# Nanobody variants against a Pseudonocardia zinc-finger domain-containing protein

The target is a zinc-finger domain-containing protein from Pseudonocardia.

Target sequence: MSLVAVLAEMPDLLERTISEHAPDHLGQCRECRDSSGVSAPWPCMMREMADEASDIRRGGLPGTYGGRHRPLRSVRV

Starting nanobody, numbered sequentially along the chain: QLQLVESGGGLVQAGGSMRLSCAASRPIFRSIMGWHRQAPGKQRELVAWIEGGSTDLMDSVKGRFTISRDNTKNTVYLQMNSLKVEDTAVYYCAAVSRFSSREYWGQGTQVTVSS

Here is the predicted structure of the unmutated complex.
């Protein structure tokens, strides 16, 4: 089960993740730090995953056109 | 829901240029974004894609089209130069998450190249 799928099934964790991984005044993630204390640019990986988990929880079709039948490979090919 | 909105399409003379824009409703820094097109009576085909700093274009448009991304505006561009009548199609923006199986598509913008 992917981290996105876990977040989509855990609404309290999802809401907390979105709240914590917010941009500061410099466009950096408020939560993410590397071992040297350097902030990560926003949106960080956790924030992008959380935003996708929110899309999954809403249950809507992907996008407004093209729908769920389009394979990922068609974008790359 | 992530939404993609294409703009910039219209009528252009052969040999002309046009720039399409695809604006995303939230930042999607780590997604694959690209353009497909569908001409009347034909199958939809991939035109170009961008992922991070890497890009690719279909052979028939290489040297004429360029894809780029401005992360500060959450927008992907398709610059189309030396347009041919054969480029006439509805152009669709797409984004594909590397974290899930979700695909996001825009409504499309018409590009018509007249001789």
């Amino acid at each position: 089960m992917s981290l996105v799928a876990v977040l989509a099934e855990m609404p309290d964790l999802l809401e907390r993740t979105i709240s914590e991984h917010a941009p500061d005044h410099l466009g950096q993630c408020r939560e993410c730090r590397d071992s040297s204390g350097v902030s990560a640019p926003w949106p960080c990986m956790m924030r992008e995953m959380a935003d996708e988990a929110s899309d999954i929880r809403r249950g809507g079709l992907p996008g407004t056109y093209g729908g769920r039948h389009r394979p990922l490979r068609s974008v790359r090919v | 829901q992530l939404q993609l909105v294409e703009s910039g399409g219209g009528l252009v003379q052969a040999g002309g240029s046009m720039r399409l824009s695809c604006a995303a409703s939230r930042p999607i820094f780590r997604s694959i974004m690209g353009w497909h097109r569908q001409a009347p009576g034909k199958q939809r085909e991939l035109v170009a894609w961008i992922e991070g700093g890497s890009t690719d274009l279909m052979d028939s448009v290489k040297g004429r089209f360029t894809i780029s991304r401005d992360n500060t505006k959450n927008t992907v561009y398709l610059q189309m130069n030396s347009l041919k009548v054969e480029d006439t199609a509805v152009y669709y923006c797409a984004a594909v998450s590397r974290f899930s199986s979700r695909e996001y598509w825009g409504q499309g913008t018409q590009v018509t190249v007249s001789s």

All structures and effects of sequence changes described here are computed predictions, not measurements.

1. The change R to N at position 30, in CDR1, is a predicted regression from the starting design, which remains the current lead. Binder R30 forms a salt bridge with target E48, hydrogen-bonds to the backbone of target P43 and lies against target C44 and M45. The variant cannot be placed reliably; asparagine is probably too short to span these residues, and it lacks the charge.

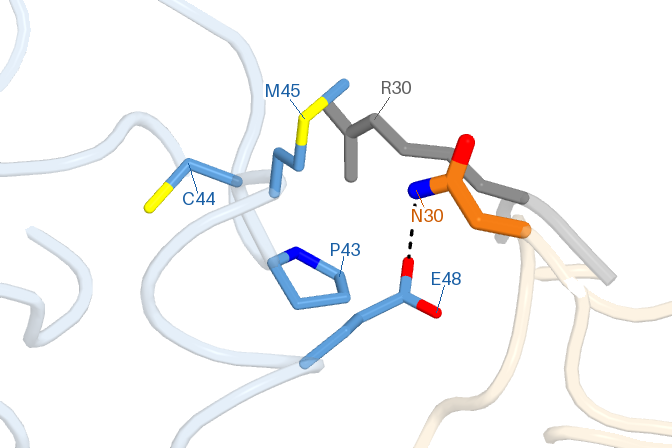
R to N at position 30 near target P43, C44, M45 and E48, with the old side chain gray, the new one orange and target residues blue. In every panel, a dashed line is a polar contact in that particular model; the discussion ignores those that don't recur across predictions.

2. With R to Y at position 26, also in CDR1, the binder is predicted to underperform the current lead. The arginine pairs with two acidic residues on a target helix, D51 and D55. No dependable binding geometry emerges for the variant, plausibly because neutral tyrosine can replace neither salt bridge.

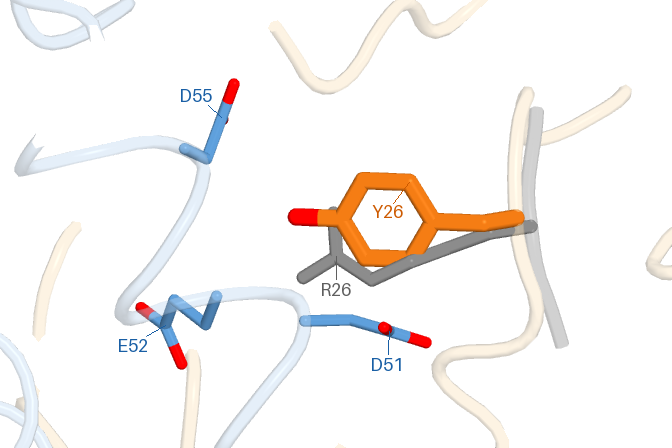
R to Y at position 26, with target D51, E52 and D55.

3. When R to V at position 30 and E to S at position 103 are introduced, predicted binding is greatly weakened. Valine cannot form the salt bridge to target E48, and serine shortens a CDR3 side chain that rests on target R70 and P71. The variant's placement is uncertain, and the two effects cannot be separated.

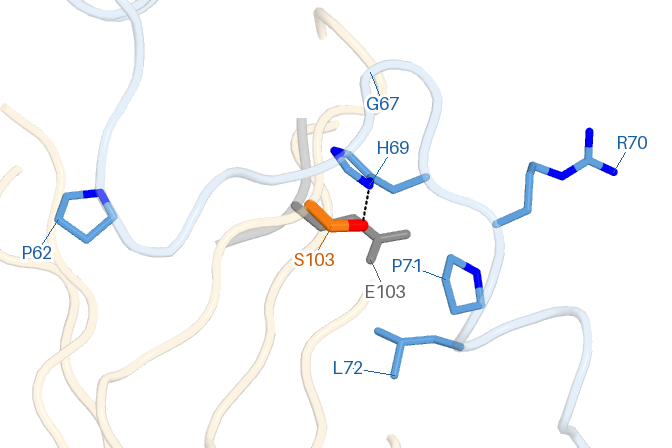
E to S at position 103, with target H69, R70, P71 and L72.

4. The variant with R to H at position 26 and R to M at position 30 seems, as modelled, to bind far less strongly than the current lead. Its contacts cannot be assigned with confidence. Methionine keeps much of arginine's length and histidine is polar, but neither offers a dependable positive charge, which target E48, D51 and D55 appear to favor.

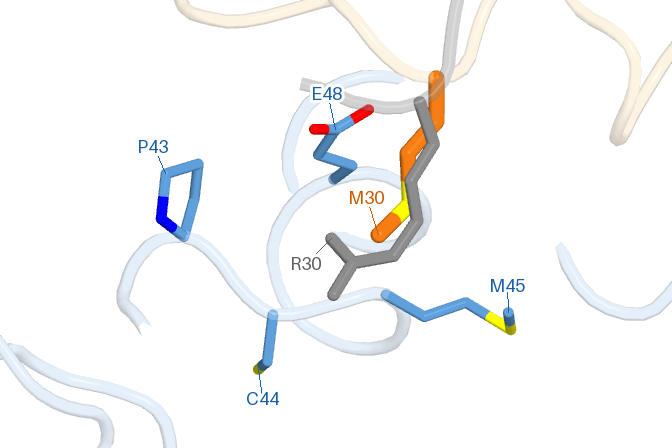
R to M at position 30, with target P43, C44, M45 and E48.

5. In the mutant with S to L at position 97 and Y to F at position 104, both in CDR3, predicted binding is greatly enhanced. Position 97 trades a hydrogen bond to target E52 for packing against it, while position 104 loses its hydrogen bond to target D55 but still lies against target D55 and P62. Binder R98 gains a salt bridge to target E48 and a backbone hydrogen bond to target E52, and binder F99 reaches target E48, although binder F29 and R30 give up some contacts. The more hydrophobic pair may seat CDR3 better on the helix, but neither change can be credited alone. Both are carried forward.

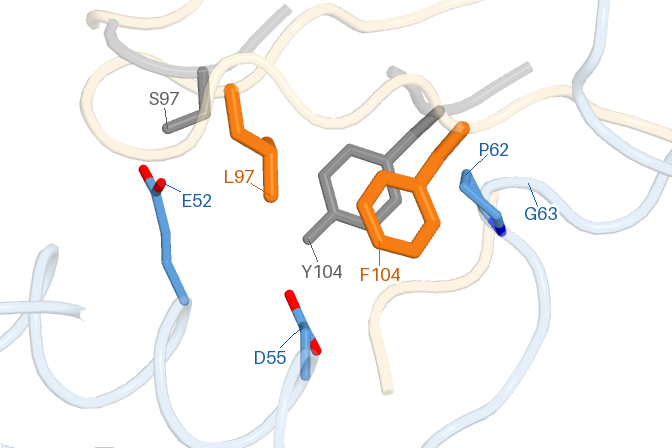
S to L at position 97 and Y to F at position 104, with target E52, D55, P62 and G63.

6. After E to Y at position 51, in CDR2, the binder is expected to show a large loss in affinity relative to the current lead. The glutamate's salt bridge to target R76 disappears, and tyrosine finds no lasting partner. Binder I32 and E103 also lose their packing on target R73 and P71, respectively, suggesting a disturbed fit to the target's C-terminal stretch.

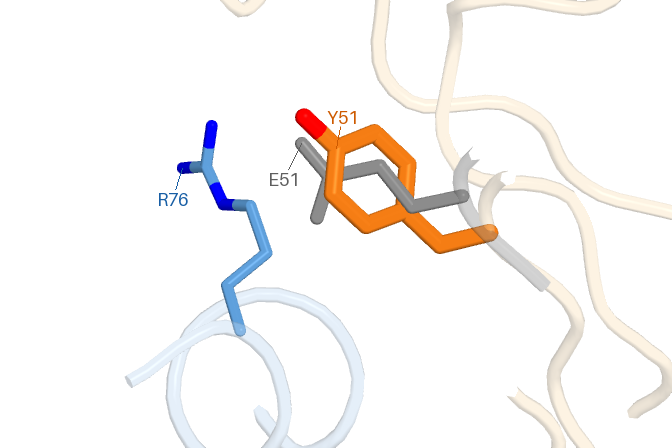
E to Y at position 51, with target R76.

7. Combining L to I at position 97 with S to N at position 100 gives a large predicted regression from the current lead. Both original residues touch target E52, which binder S100 also hydrogen-bonds through its backbone and side chain. The variant has no trustworthy modelled position; altered branching and a larger polar group may fit poorly around this glutamate.

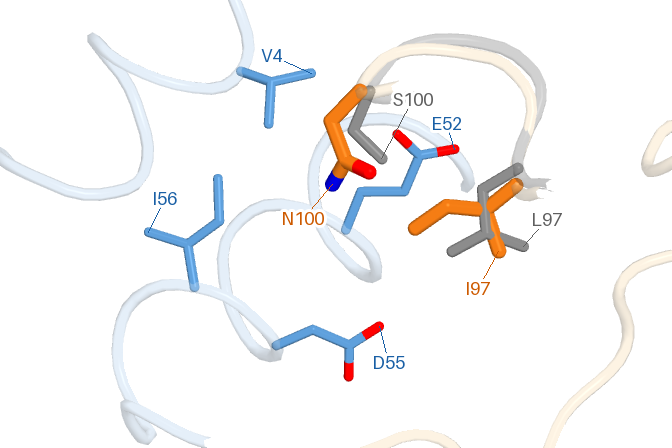
L to I at position 97 and S to N at position 100, with target V4, E52, D55 and I56.

8. With R to Y at position 26 and E to D at position 103, the binder is predicted to underperform the current lead by a wide margin, and its placement is unresolved. Tyrosine again removes the charge facing target D51 and D55. Binder E103 makes a backbone hydrogen bond with target G63 and touches target P71, so shortening it may add to the cost.

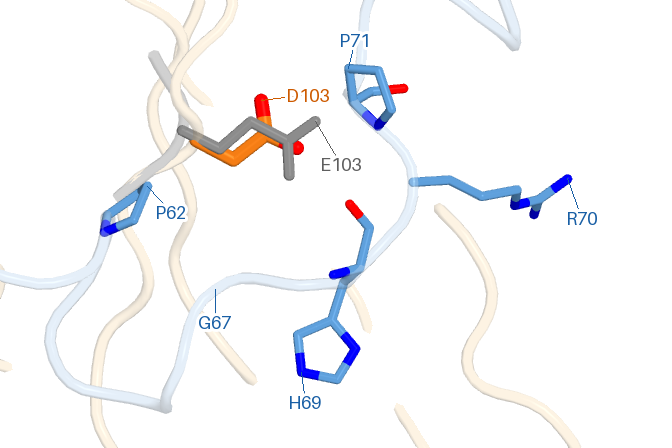
E to D at position 103, overlaid on the earlier design's pose, with target P62, H69, R70 and P71.

9. When L to I at position 97 is introduced alone, computed binding is greatly weakened. Isoleucine still meets target E52, but the binder shifts: its S100 stops packing on that residue, its E103 leaves target P71, and its L46 and W49 move onto target L72. Since leucine and isoleucine are isomers, shape is the likely cause, with branching next to the backbone fitting poorly.

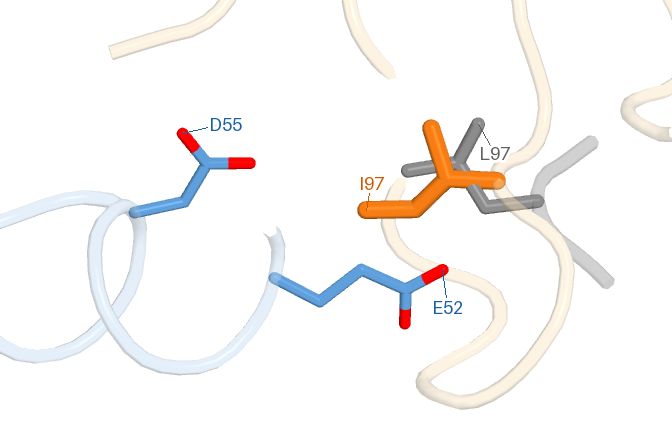
L to I at position 97, with target E52 and D55.

10. The variant with F to R at position 29, in CDR1, appears in the prediction to bind more strongly than the current lead. Arginine keeps the packing on target P43 and adds a backbone hydrogen bond to target E48. Binder R30 regains contacts with target C44, M45 and E48, while losses include the salt bridge from binder R98. The new side chain forms no salt bridge itself, so the benefit may come from better seating of CDR1. The change is carried forward.

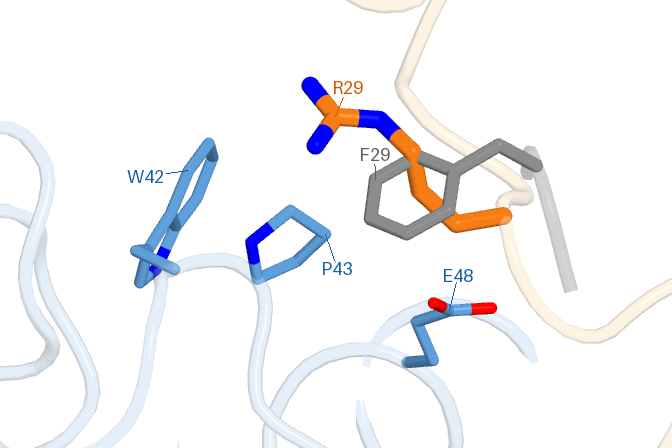
F to R at position 29, with target W42, P43 and E48.

11. In the mutant with P to V at position 27 and R to Y at position 102, predicted binding is sharply diminished. Valine loses proline's packing on target W42 and P43. In CDR3, tyrosine retains target I56 but loses target P62 and the hydrogen bond to the backbone of target G60. The binder moves, and its R29 and R30 lose their contacts with target P43. Proline's rigidity may help organize CDR1, though the pair does not isolate this.

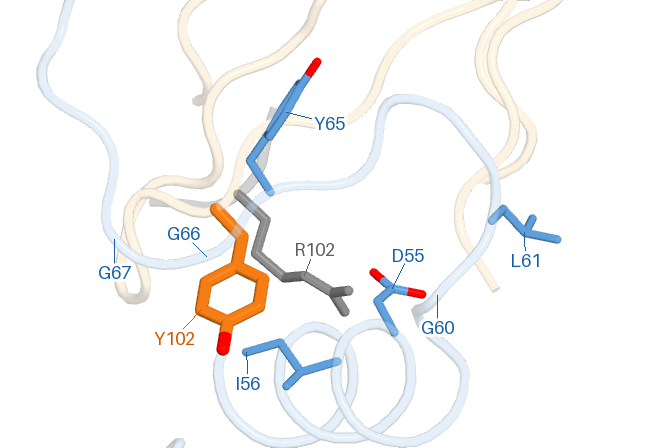
R to Y at position 102, with target D55, I56, G60 and L61.

12. After S to L at position 31 and F to I at position 99, a large loss in affinity is expected relative to the current lead. Binder S31, in CDR1, only grazes target E48 and E52, whereas binder F99, in CDR3, nestles among target V4, M45, E48, M49 and E52. No reliable complex is obtained. Isoleucine may underfill this partly hydrophobic patch, or leucine may crowd the acidic helix.

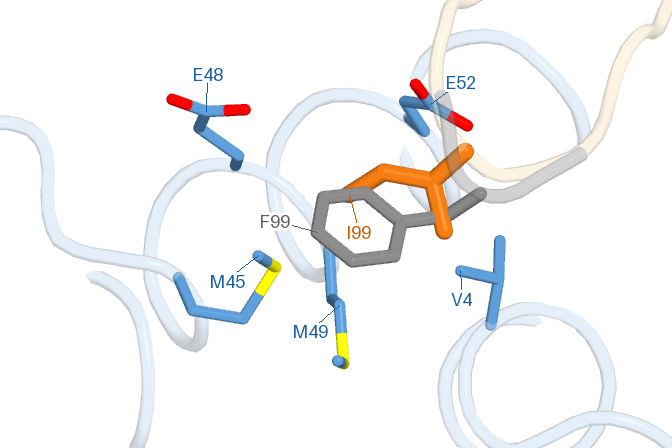
F to I at position 99, with target V4, M45, E48, M49 and E52.

13. Pairing E to Q at position 51 with F to R at position 99 is a large predicted regression, with no well-defined binding arrangement. Binder E51 has no persistent target contact in the current lead. Suspicion therefore falls on replacing an aromatic ring with a charge beside target V4, M45 and M49, although neither change is tested alone.

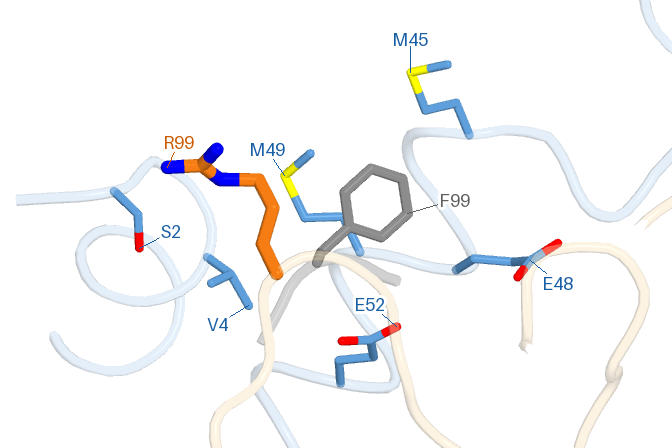
F to R at position 99, overlaid on the earlier design's pose, with target V4, M45, E48, M49 and E52.

14. With W to K at position 49 and R to L at position 102, the binder is predicted to outperform the current lead. In CDR2, tryptophan's contact with target R76 is lost, and lysine makes no stable replacement. Leucine gives up arginine's contact with target P62 and hydrogen bond to target G60, instead lying against target D55, I56 and G60. Binder F99 and S100 gain packing on target V4 and I56, respectively. A compact hydrophobic residue may let CDR3 settle more snugly, but the gain belongs to the pair, and both changes are carried forward.

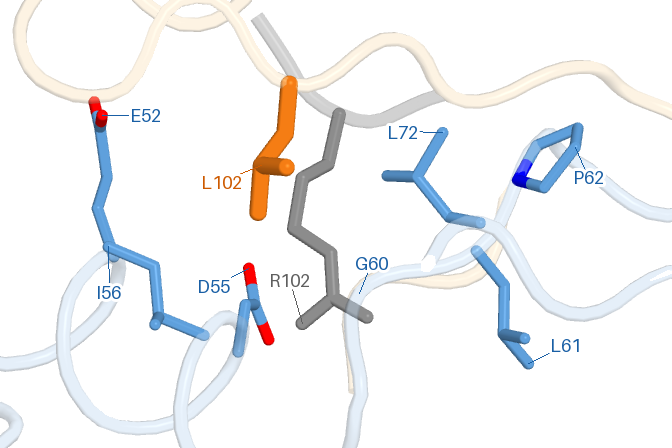
R to L at position 102, with target D55, I56, G60 and P62.

15. When L to S at position 97 and L to R at position 102 restore two starting residues, modelled binding is greatly weakened. Serine still touches target E52, and arginine recovers its hydrogen bond to target G60. However, the binder shifts, and CDR1 loses its salt bridge to target D51 and some packing on target P43 and M45. The leucines thus seem to support a placement that suits both loops.

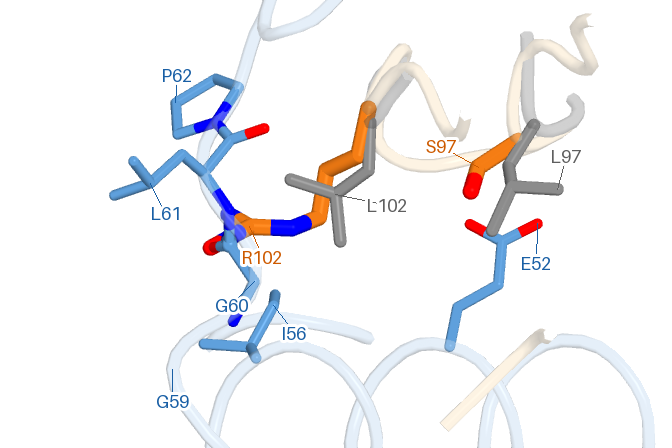
L to S at position 97 and L to R at position 102, with the old binder overlaid on the new pose beside target E52, I56, G60 and P62.

16. The variant with S to D at position 100 seems, by computation, to bind far less strongly than the current lead. Aspartate keeps the backbone hydrogen bond to target E52 but loses the side-chain one, and now contacts target S2 and V4. The binder is displaced, its L102 leaving target D55 and G60. Replacing a small hydroxyl donor with a carboxylate probably brings repulsion from target E52.

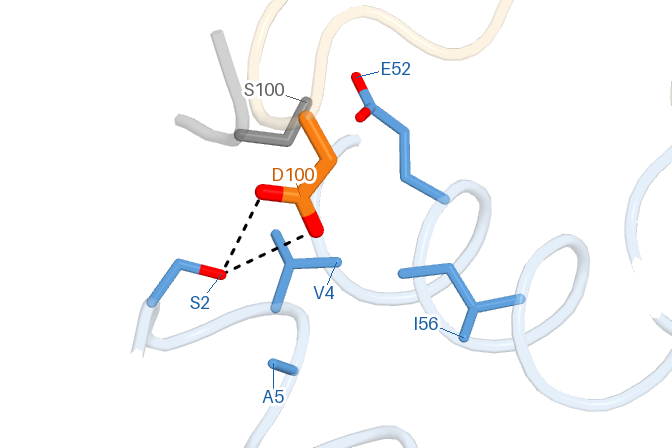
S to D at position 100, with target S2, V4, E52 and I56.

17. In the mutant with P to V at position 27 and L to W at position 102, predicted binding is greatly diminished. Valine touches target P43 but not W42. Tryptophan keeps target I56 while exchanging target D55 and G60 for G67, R68 and H69. As the binder repositions, its R29 and R30 lose contacts with target P43. The bulky ring, the missing proline or both may be responsible.

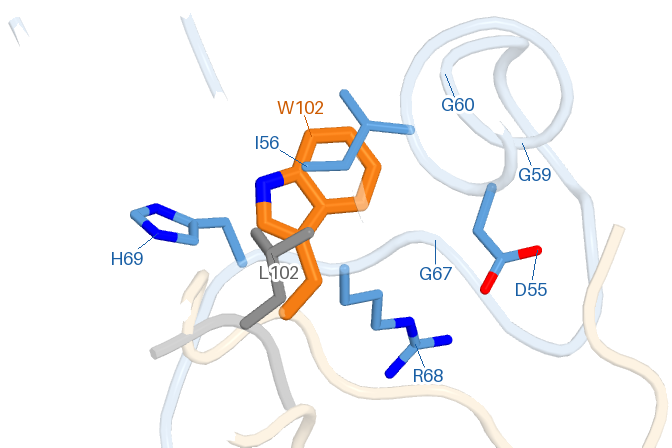
L to W at position 102, with target I56, G60, G67, R68 and H69.

18. After L to R at position 97, the binder is expected to show a large loss in affinity relative to the current lead. Arginine still lies against target E52 and adds a salt bridge to it. Yet the binder moves, and its L2, R26 and P27 lose contacts with target D55, D51 and W42, respectively. Accommodating the longer side chain apparently costs more than the charge pair returns.

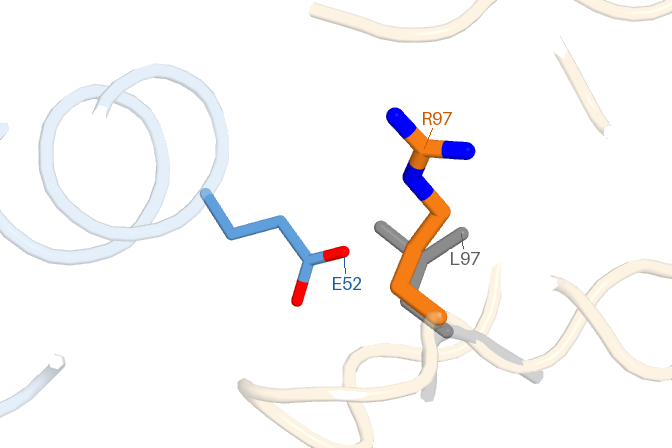
L to R at position 97, with the old binder overlaid on the new pose beside target E52.

19. Together, R to V at position 29 and L to K at position 97 give a large predicted regression from the current lead. Valine only brushes target P43 and E48, both of which arginine engages, while lysine keeps the packing on target E52. In the altered pose, binder R26 gains a hydrogen bond to target D51, but binder L2 and R30 lose backbone hydrogen bonds to target D55 and E48, respectively. This fits a poor tolerance for long, charged residues at position 97, though valine may contribute.

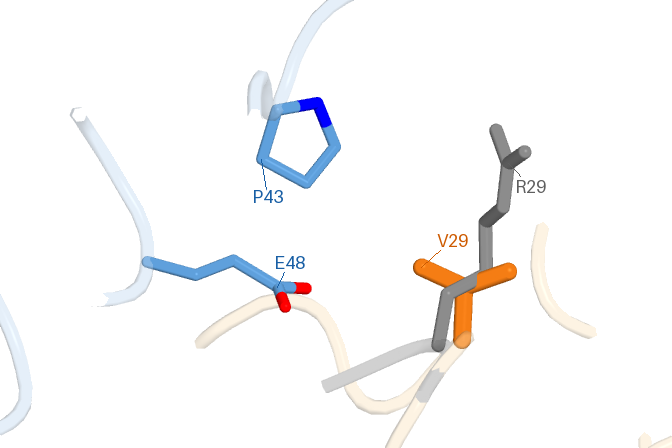
R to V at position 29, with the old binder overlaid on the new pose beside target P43 and E48.

The best design overall is variant 14, which has a confidently modelled interface and is predicted to bind far better than the start. It carries F to R at position 29, W to K at position 49, S to L at position 97, R to L at position 102 and Y to F at position 104.

Final sequence: QLQLVESGGGLVQAGGSMRLSCAASRPIRRSIMGWHRQAPGKQRELVAKIEGGSTDLMDSVKGRFTISRDNTKNTVYLQMNSLKVEDTAVYYCAAVLRFSSLEFWGQGTQVTVSS

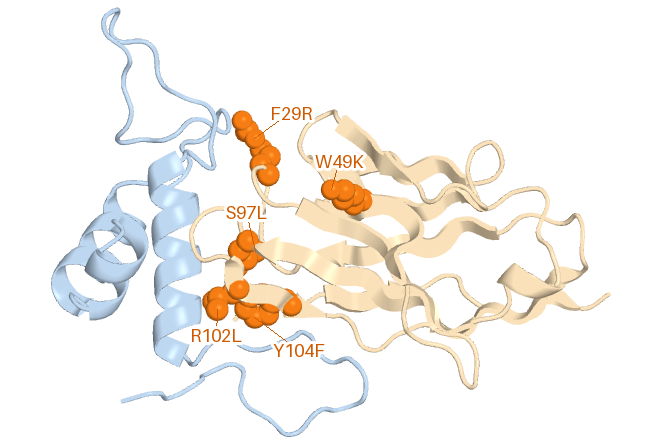
The final complex, with the target pale blue, the binder pale orange and side chains that differ from the start as orange spheres.

The predictions favor a binder that meets the target's acidic helix with positive charge from CDR1 and close packing from CDR3. In CDR1, this means arginine at position 26 for target D51 and D55, and at position 30 for target E48. Arginine is also preferred to phenylalanine at position 29. Proline at position 27 covers target W42 and P43, although it is replaced only in paired changes.

In CDR3, the predictions favor leucine at position 97 and a small hydrogen-bond donor, serine, at position 100, both against target E52. Paired changes also support phenylalanine at position 99 for target V4, M45 and M49, leucine at position 102 for target I56, and phenylalanine at position 104 for target D55 and L61. Binder framework residues Q1, L2 and W105 extend the interface along the helix end and the following loop.

The predictions disfavor removing the CDR1 charges, placing isoleucine or a long basic residue at position 97, putting aspartate at position 100 or tyrosine at position 51, and, less certainly, using a large aromatic at position 102. A new local contact, even a salt bridge, is not expected to help if it unseats the rest of the binder.